# Changing a minibinder against an HTH araC/xylS-type domain-containing protein

The target is an HTH araC/xylS-type domain-containing protein from Streptomycetaceae, possibly just one domain of it.

Target sequence: MQYAFRRHLNTSPLTYLRTVRLDLARRQLLAAAAASTTITEVAARWGFTASHFAALYRRSYGHPPTLDLHTQP

Starting binder: MTEQEKKVVAYFRKNRGEIEKLFAAPDSPEKKARVFNMLKMLIIGEAEAPPGEPRKKELLQKLQEYLAIILMAPPEKHPGLFAGFYAVLDELAQ

Predicted complex (target, then binder):
Amino acid sequence: MQYAFRRHLNTSPLTYLRTVRLDLARRQLLAAAAASTTITEVAARWGFTASHFAALYRRSYGHPPTLDLHTQP
Amino acid sequence: MTEQEKKVVAYFRKNRGEIEKLFAAPDSPEKKARVFNMLKMLIIGEAEAPPGEPRKKELLQKLQEYLAIILMAPPEKHPGLFAGFYAVLDELAQ
Repeated sequence: MQYAFRRHLNTSPLTYLRTVRLDLARRQLLAAAAASTTITEVAARWGFTASHFAALYRRSYGHPPTLDLHTQP
Repeated sequence: MTEQEKKVVAYFRKNRGEIEKLFAAPDSPEKKARVFNMLKMLIIGEAEAPPGEPRKKELLQKLQEYLAIILMAPPEKHPGLFAGFYAVLDELAQ
């Protein structure tokens, strides 16, 4: 598969999928009771390593994922 | 099959013509929202796949990749790409 249109969209198909996965992870963090899961478990569920997840999450949302797990009762 | 795998197979089989028309349509907020929800359905299926069935997880990943590629491909590439998508869907359904 060659090239040209992927560059038109500001993103690749794999990068777009990663954004969708990150949104689902964020929804899980915001919905979870803090004691019911960990950042590592959420990351793994949606196909991330914990370190890669934290970096991507911070870039996308401006704060670490730990704040969203603990910001709502 | 899990309940989510059954949902995936049934949805994409029942709606094939409408899905192909959607991806061929010009970009719009409605199109983007519908494609996002299709990808969400597939990703949830992957996340819910049993640990003892790594092939099911792999097939669900391939379906996601196909849709993302189709979204970004010109319409003349769509027939071959959808043929690949539905071949993977048929294997998932086995």

Every structure and binding outcome here comes from prediction, and none has been measured.

## A73W

The first mutant puts tryptophan at the binder's Ala73, a loop residue with no stable target contact. It is predicted to underperform the reference, meaning the best design so far, which for now is the starting binder.

Trp73 rests against the target's Pro13, and the binder's Glu48 gains a salt bridge to the target's Arg45. These additions do not explain the loss, and the change is dropped.

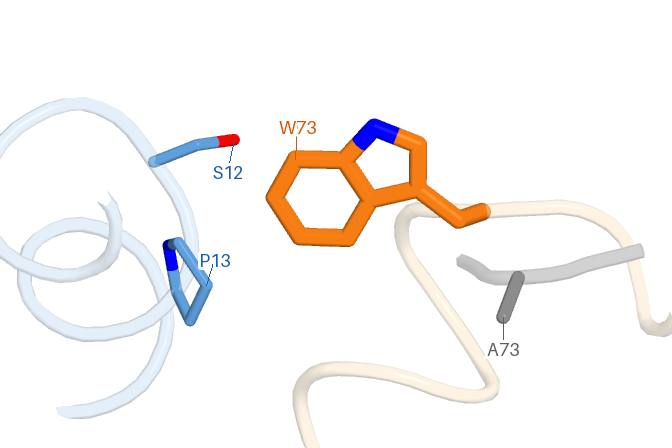
A73W near the target's Ser12 and Pro13, with the old binder overlaid on the new pose, the old side chain gray, the new one orange and target residues blue. Each close-up shows one of several predicted models, with close polar atoms joined by dashes; only those that persist from model to model count as bonds in the text.

## I43Y

Ile43, in the binder's second helix, sits against the target's Val20, Arg21, Leu24 and Trp46. With tyrosine here, the binder is expected to bind less avidly than the reference.

The pose shifts. Tyr43 keeps the target's Arg21 and Trp46 and hydrogen-bonds to the backbone of Arg45, Trp46 and Gly47, but leaves Val20 and Leu24. The long polar ring probably fits this largely hydrophobic patch poorly, so Ile43 stays.

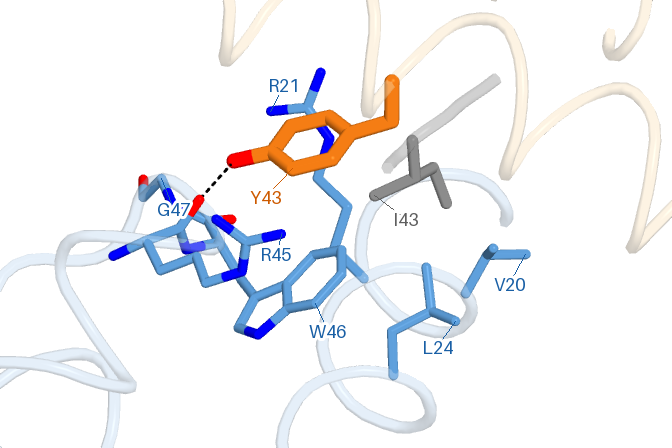
I43Y with the target's Val20, Arg21, Leu24, Arg45, Trp46 and Gly47.

## E46S and L81I

The binder's Glu46, in helix 2, forms a salt bridge with the target's Arg21, while its Leu81, in helix 4, has no lasting target contact. With serine and isoleucine in their places, the predicted grip is about the same.

Neither new residue holds onto the target, but the binder's Glu48 pairs with the target's Arg45. The original bridge may be dispensable, or the new one may compensate. Neither change is kept.

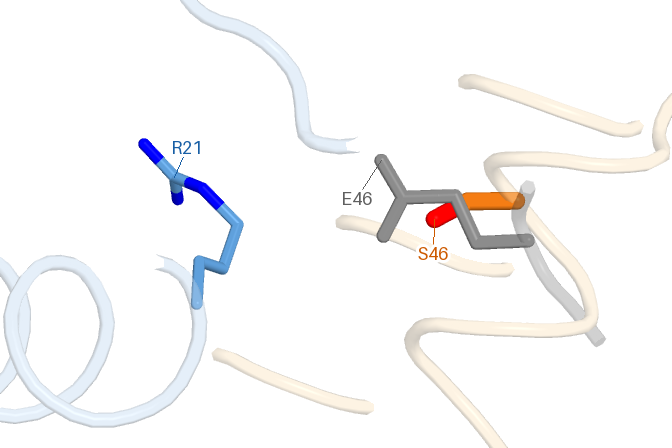
E46S beside the target's Arg21.

## Q64F and A68F

Two residues in the binder's third helix become phenylalanine. Gln64 lies against the target's Leu17 and hydrogen-bonds to Arg21, and Ala68 meets the target's Pro13 and Leu17. This mutant is predicted to fall far short of the reference.

No reliable bound arrangement emerges. The rings may crowd the interface, and phenylalanine cannot make glutamine's hydrogen bond, but this pair alone cannot assign the blame. Both changes are discarded.

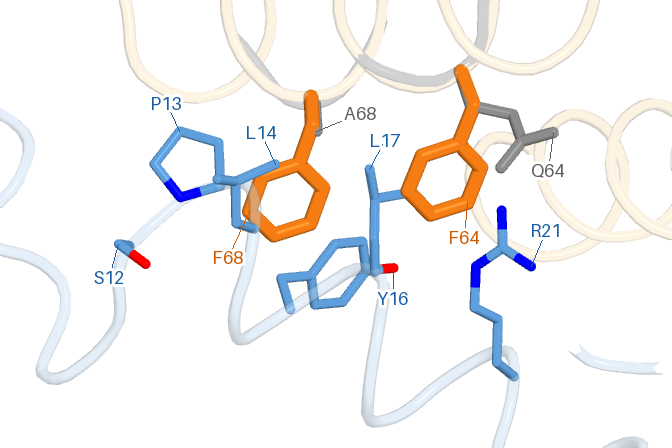
Q64F and A68F overlaid on the earlier design's pose, with the target's Ser12, Pro13, Leu14, Tyr16, Leu17 and Arg21.

## I43L

Leucine replaces the binder's Ile43, which touches the target's Val20, Arg21, Leu24 and Trp46. By prediction, this mutant should bind about as avidly as the reference.

In a shifted pose, Leu43 retains those partners except Val20, and the binder's Phe36 reaches the target's Leu24. A hydrophobic side chain of the same size seems to serve despite its different branching. With no gain, Ile43 remains.

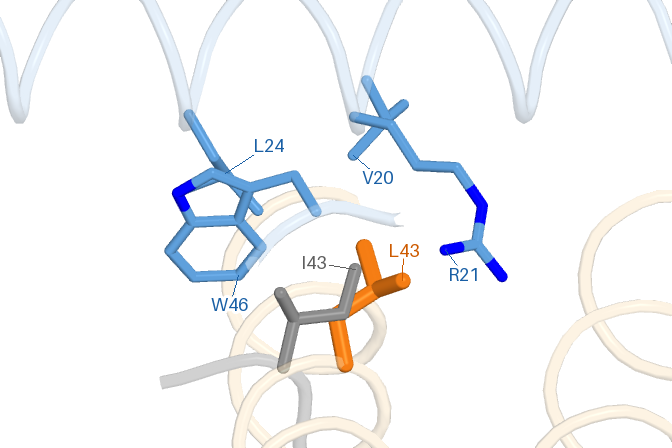
I43L among the target's Val20, Arg21, Leu24 and Trp46.

## P74F

The binder's Pro74 lies in a loop and makes no consistent target contact. With phenylalanine there, the modelled grip hardly changes.

The pose moves, but Phe74 finds no steady partner either. A hydrophobic ring presumably adds little without a surface to rest on, and it is not adopted.

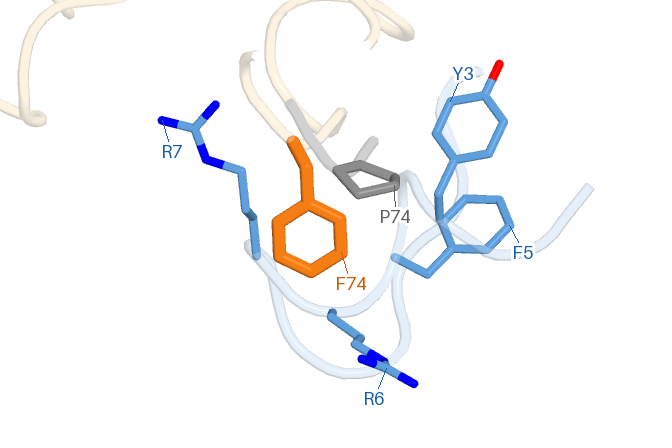
P74F with the target's Tyr3, Phe5, Arg6 and Arg7.

## A68F

The binder's Ala68, whose methyl group touches the target's Pro13 and Leu17, now becomes phenylalanine on its own. Predicted binding is far weaker than for the reference.

The complex again has no trustworthy pose. Helix 3 probably lies too close to the target here to admit a ring. A68F is rejected, and since it is enough to account for the earlier pair's result, the effect of Q64F remains unknown.

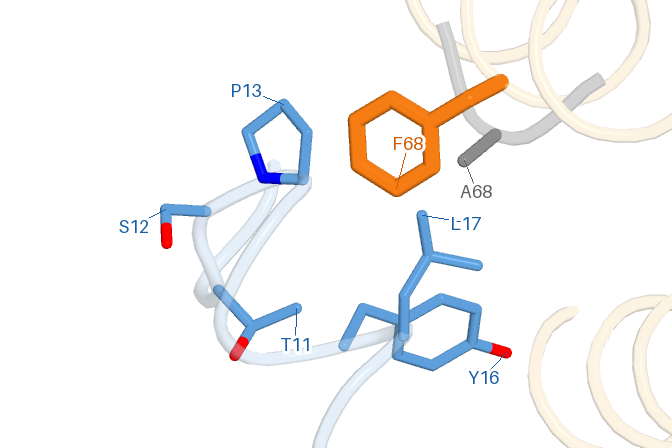
A68F with the target's Thr11, Ser12, Pro13, Tyr16 and Leu17.

## L39M

Leu39, in the binder's helix 2, nestles against the target's Tyr16, Leu17 and Val20. The methionine mutant is expected to bind about as avidly as the reference.

Met39 keeps the target's Tyr16 and Leu17 but loses Val20, while the binder's Phe36 picks up the target's Leu24. A flexible nonpolar chain appears to be an adequate substitute without any advantage, so Leu39 stays.

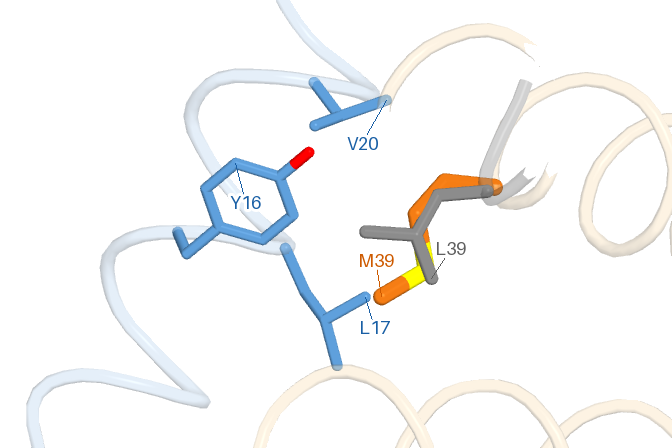
L39M against the target's Tyr16, Leu17 and Val20.

## K32F and F36I

In the binder's helix 2, Lys32 only grazes the target's Tyr16, and Phe36 leans on the target's Val20. With phenylalanine at 32 and isoleucine at 36, the computed grip is much worse.

The prediction settles on no dependable pose. Losing the ring at 36 could remove useful packing, or adding one at 32 could obstruct the approach. The two effects cannot be separated, and both changes are dropped.

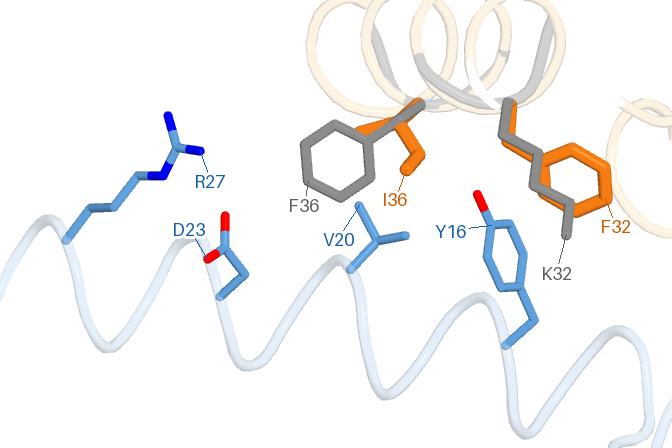
K32F and F36I overlaid on the earlier design's pose, with the target's Tyr16, Val20, Asp23 and Arg27.

## K40W and A73V

The binder's Lys40, in helix 2, touches the target's Leu24 and brings its positive charge near the target's Arg27. It becomes tryptophan, while the binder's Ala73, without a steady contact in its loop, becomes valine. This mutant is predicted to underperform the reference.

Trp40 covers the target's Leu24 and Arg27, and Val73 remains unengaged. Removing a like-charge pairing sounds helpful, so the contacts leave the loss unexplained. Either change could be responsible, and neither is retained.

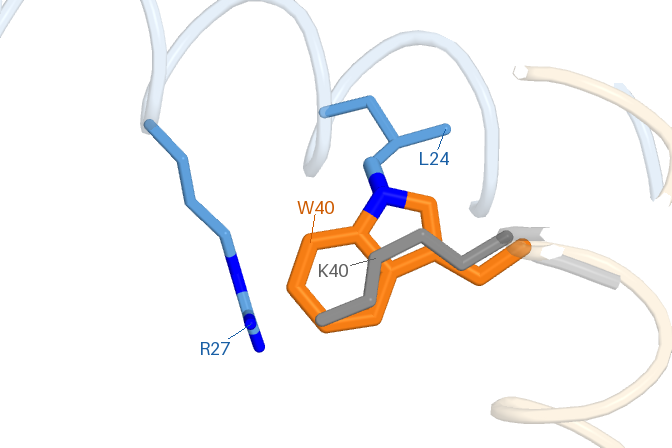
K40W beside the target's Leu24 and Arg27.

## E46R

Arginine reverses the charge of the binder's Glu46, the salt-bridge partner of the target's Arg21. The mutant is expected to bind about as avidly as the reference.

Arg46 makes no stable contact. The binder's Gln64 loses its hydrogen bond to the target's Arg21, but the binder's Lys40 is no longer near the target's Arg27. Binder Phe36 also gains target Leu24, and binder Glu48 bridges to target Arg45. As with serine, the bridge from position 46 looks replaceable, though Glu46 stays.

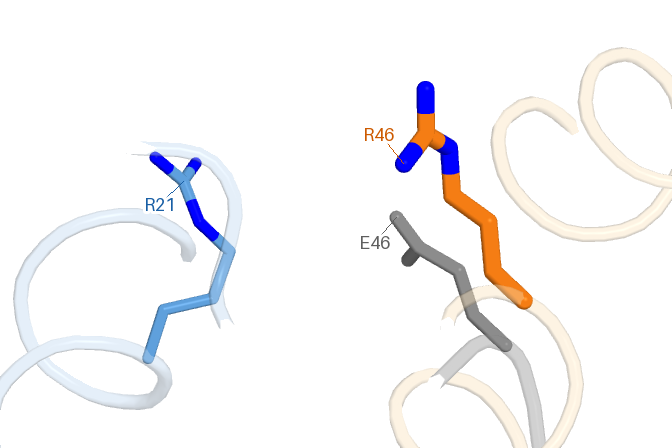
E46R near the target's Arg21.

## I43S

Small, polar serine replaces the binder's Ile43, which fills the space among the target's Val20, Arg21, Leu24 and Trp46. The predicted grip becomes far worse.

No convincing complex is found. Serine probably leaves the hydrophobic patch unfilled. Taken with leucine and tyrosine, this suggests that the site needs a medium-sized aliphatic residue, and Ile43 is retained.

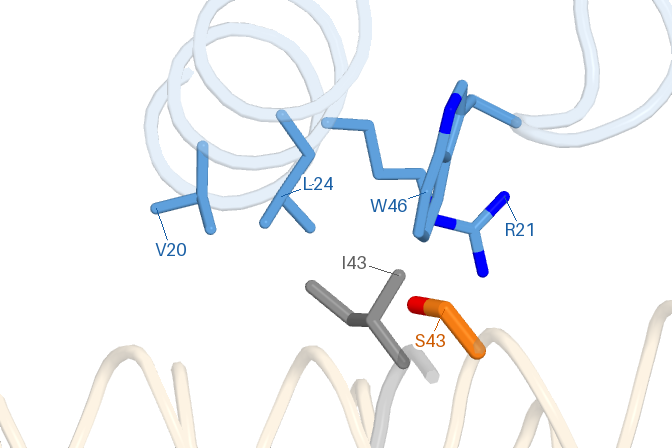
I43S with the target's Val20, Arg21, Leu24 and Trp46.

## E65Y and M72F

In the binder's helix 3, Glu65 rests on the target's Leu14, and Met72 lies across the target's Ser12, Pro13 and Tyr16. Carrying tyrosine at 65 and phenylalanine at 72, the binder is predicted to outperform the reference.

Tyr65 just brushes the target's Leu17. Phe72 keeps methionine's partners and extends to the target's Asn10 and Thr11. A flat ring may suit the surface around the target's proline and tyrosine, but neither change is tested alone, so the credit belongs to the pair. This mutant becomes the reference.

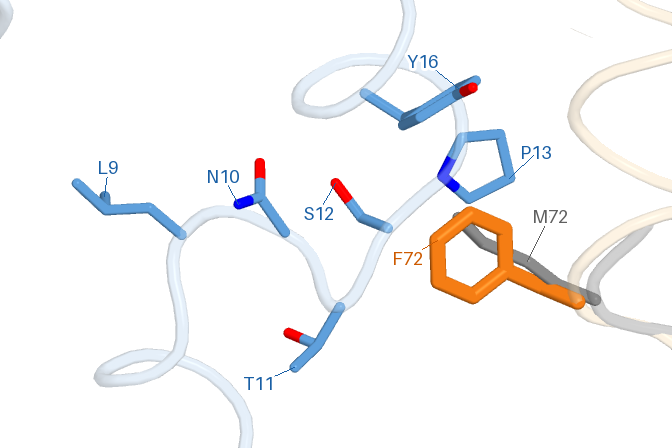
M72F with the target's Leu9, Asn10, Thr11, Ser12, Pro13 and Tyr16.

## A68L

On the new reference, leucine replaces the binder's Ala68, still in contact with the target's Pro13 and Leu17. This mutant is expected to bind far less avidly.

Leu68 touches the same residues, but the binder's Leu39 and Gln64 both lose the target's Leu17, and binder Phe36 loses target Arg27. The binder's Ile43, Ile44 and Ala47 gain the target's Leu17, Leu24 and Trp46, respectively. The extra bulk probably disturbs how the helices seat, and Ala68 stays.

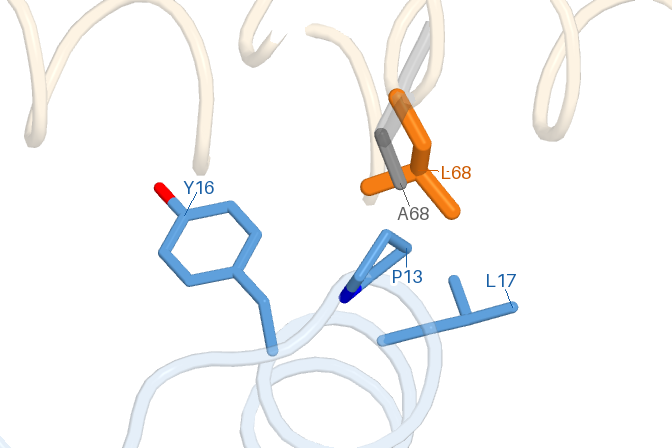
A68L against the target's Pro13, Tyr16 and Leu17.

## L71H

The binder's Leu71, in helix 3, sits against the target's Tyr16. With histidine there, the binder is modelled to grip the target better.

His71 also contacts the target's Tyr16. The binder's Phe36 trades the target's Arg27 for Tyr16, and the binder's Lys40 gains the target's Val20 and Asp23. The compact ring may suit the tyrosine while letting helix 2 settle more favorably. L71H joins the reference.

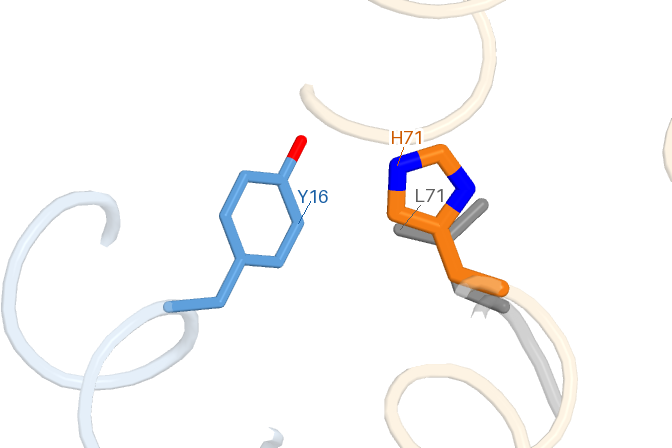
L71H beside the target's Tyr16.

## H71Y

The binder's new His71, resting on the target's Tyr16, now becomes tyrosine. This mutant is predicted to underperform the reference.

Tyr71 makes only glancing contact with the target's Tyr16. The binder's Phe36 returns from the target's Tyr16 to Arg27, and the binder's Lys40 lets go of the target's Val20 and Asp23. This reversal suggests that histidine's size or polarity matters, since being aromatic is not enough. His71 is kept.

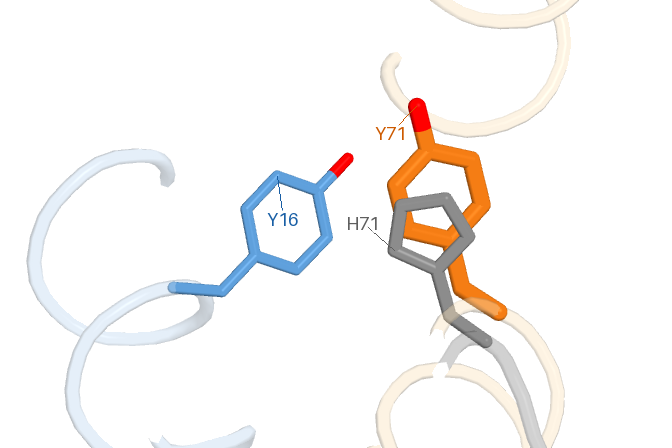
H71Y beside the target's Tyr16.

## I44Q and A68E

The binder's Ile44, in helix 2, contacts the target's Leu24 and Trp46, and its Ala68 contacts the target's Pro13 and Leu17. With glutamine at 44 and glutamate at 68, the expected binding is far less avid than the reference's.

The prediction yields no credible pose. Both changes put polar groups against nonpolar surfaces, and glutamate adds bulk where room seems scarce. Their separate costs are unknown, and both are discarded.

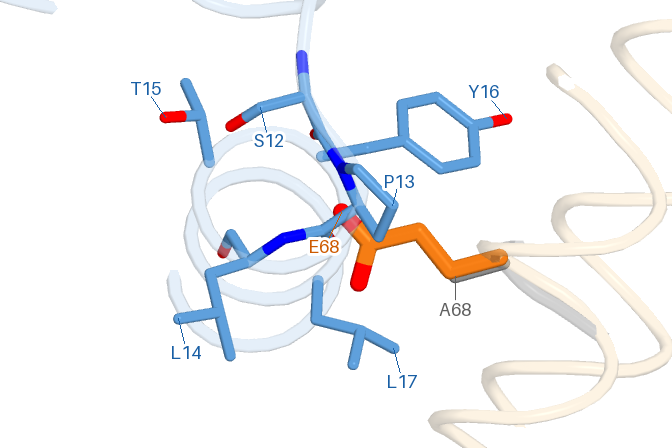
A68E overlaid on the earlier design's pose, with the target's Ser12, Pro13, Leu14, Thr15, Tyr16 and Leu17.

## A68I

Isoleucine takes the place of the binder's Ala68, next to the target's Pro13 and Leu17. The computed grip is much worse.

Ile68 keeps both contacts and adds the target's Tyr16. However, the binder's Phe36, Leu39 and Lys40 lose the target's Tyr16, Leu17 and Asp23, respectively. As with leucine, a larger side chain seems to make its own contacts at the expense of helix 2. Ala68 remains.

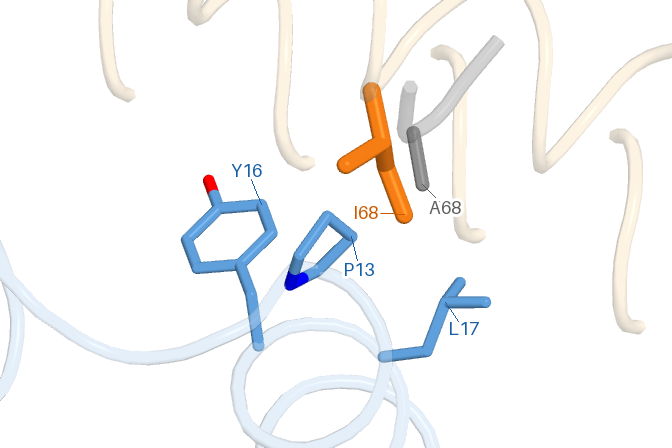
A68I against the target's Pro13, Tyr16 and Leu17.

## I69S

The binder's Ile69, in helix 3, presses on the target's Pro13. The serine mutant is predicted to outperform the reference.

Ser69 scarcely reaches the target's Pro13, so its own contacts do not explain the gain. A smaller side chain may give its neighbors room to settle around the proline. I69S is carried forward.

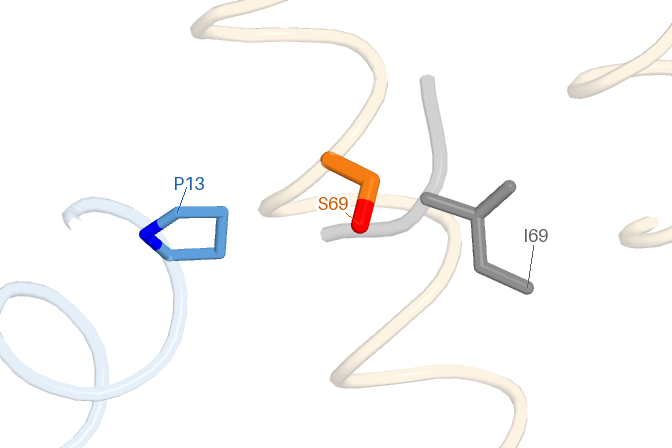
I69S near the target's Pro13.

## The resulting design

The best design overall carries E65Y, I69S, L71H and M72F, all in helix 3. It is predicted to bind far better than the starting binder, with a confidently modelled interface.

Final binder: MTEQEKKVVAYFRKNRGEIEKLFAAPDSPEKKARVFNMLKMLIIGEAEAPPGEPRKKELLQKLQYYLASIHFAPPEKHPGLFAGFYAVLDELAQ

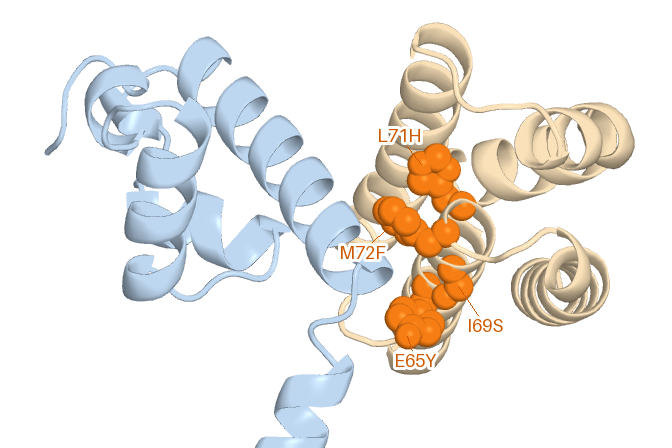
The whole final complex, with the target pale blue, the binder pale orange and the side chains that differ from the start as orange spheres.

## What this target wants from a binder

The predictions favor two binder helices laid over a largely hydrophobic, helical surface of the target. In helix 2, binder Phe36 and Leu39 cover target Tyr16 and Val20, while binder Ile43, Ile44 and Ala47 together cover the patch around target Leu24 and Trp46. Position 43 does best with isoleucine or leucine, and position 39 accepts leucine or methionine.

In helix 3, the predictions favor alanine at 68, facing the target's Pro13 and Leu17, small serine at 69, and histidine at 71 against the target's Tyr16. The binder's Tyr65 and Phe72 are favored as a pair. In the final model both touch the target's Pro13, with the tyrosine also on Leu14 and the phenylalanine on Ser12 and Tyr16.

Polar contacts complete the interface. Binder Lys40 forms a salt bridge with target Asp23 despite the nearby Arg27, and binder Glu46 and Gln64 engage target Arg21, though the bridge from Glu46 appears optional.

Above all, the predictions argue against enlarging binder position 68 or putting serine at 43. They also disfavor tyrosine at 43 or in place of His71, and large rings at loop positions 73 and 74 bring no predicted benefit.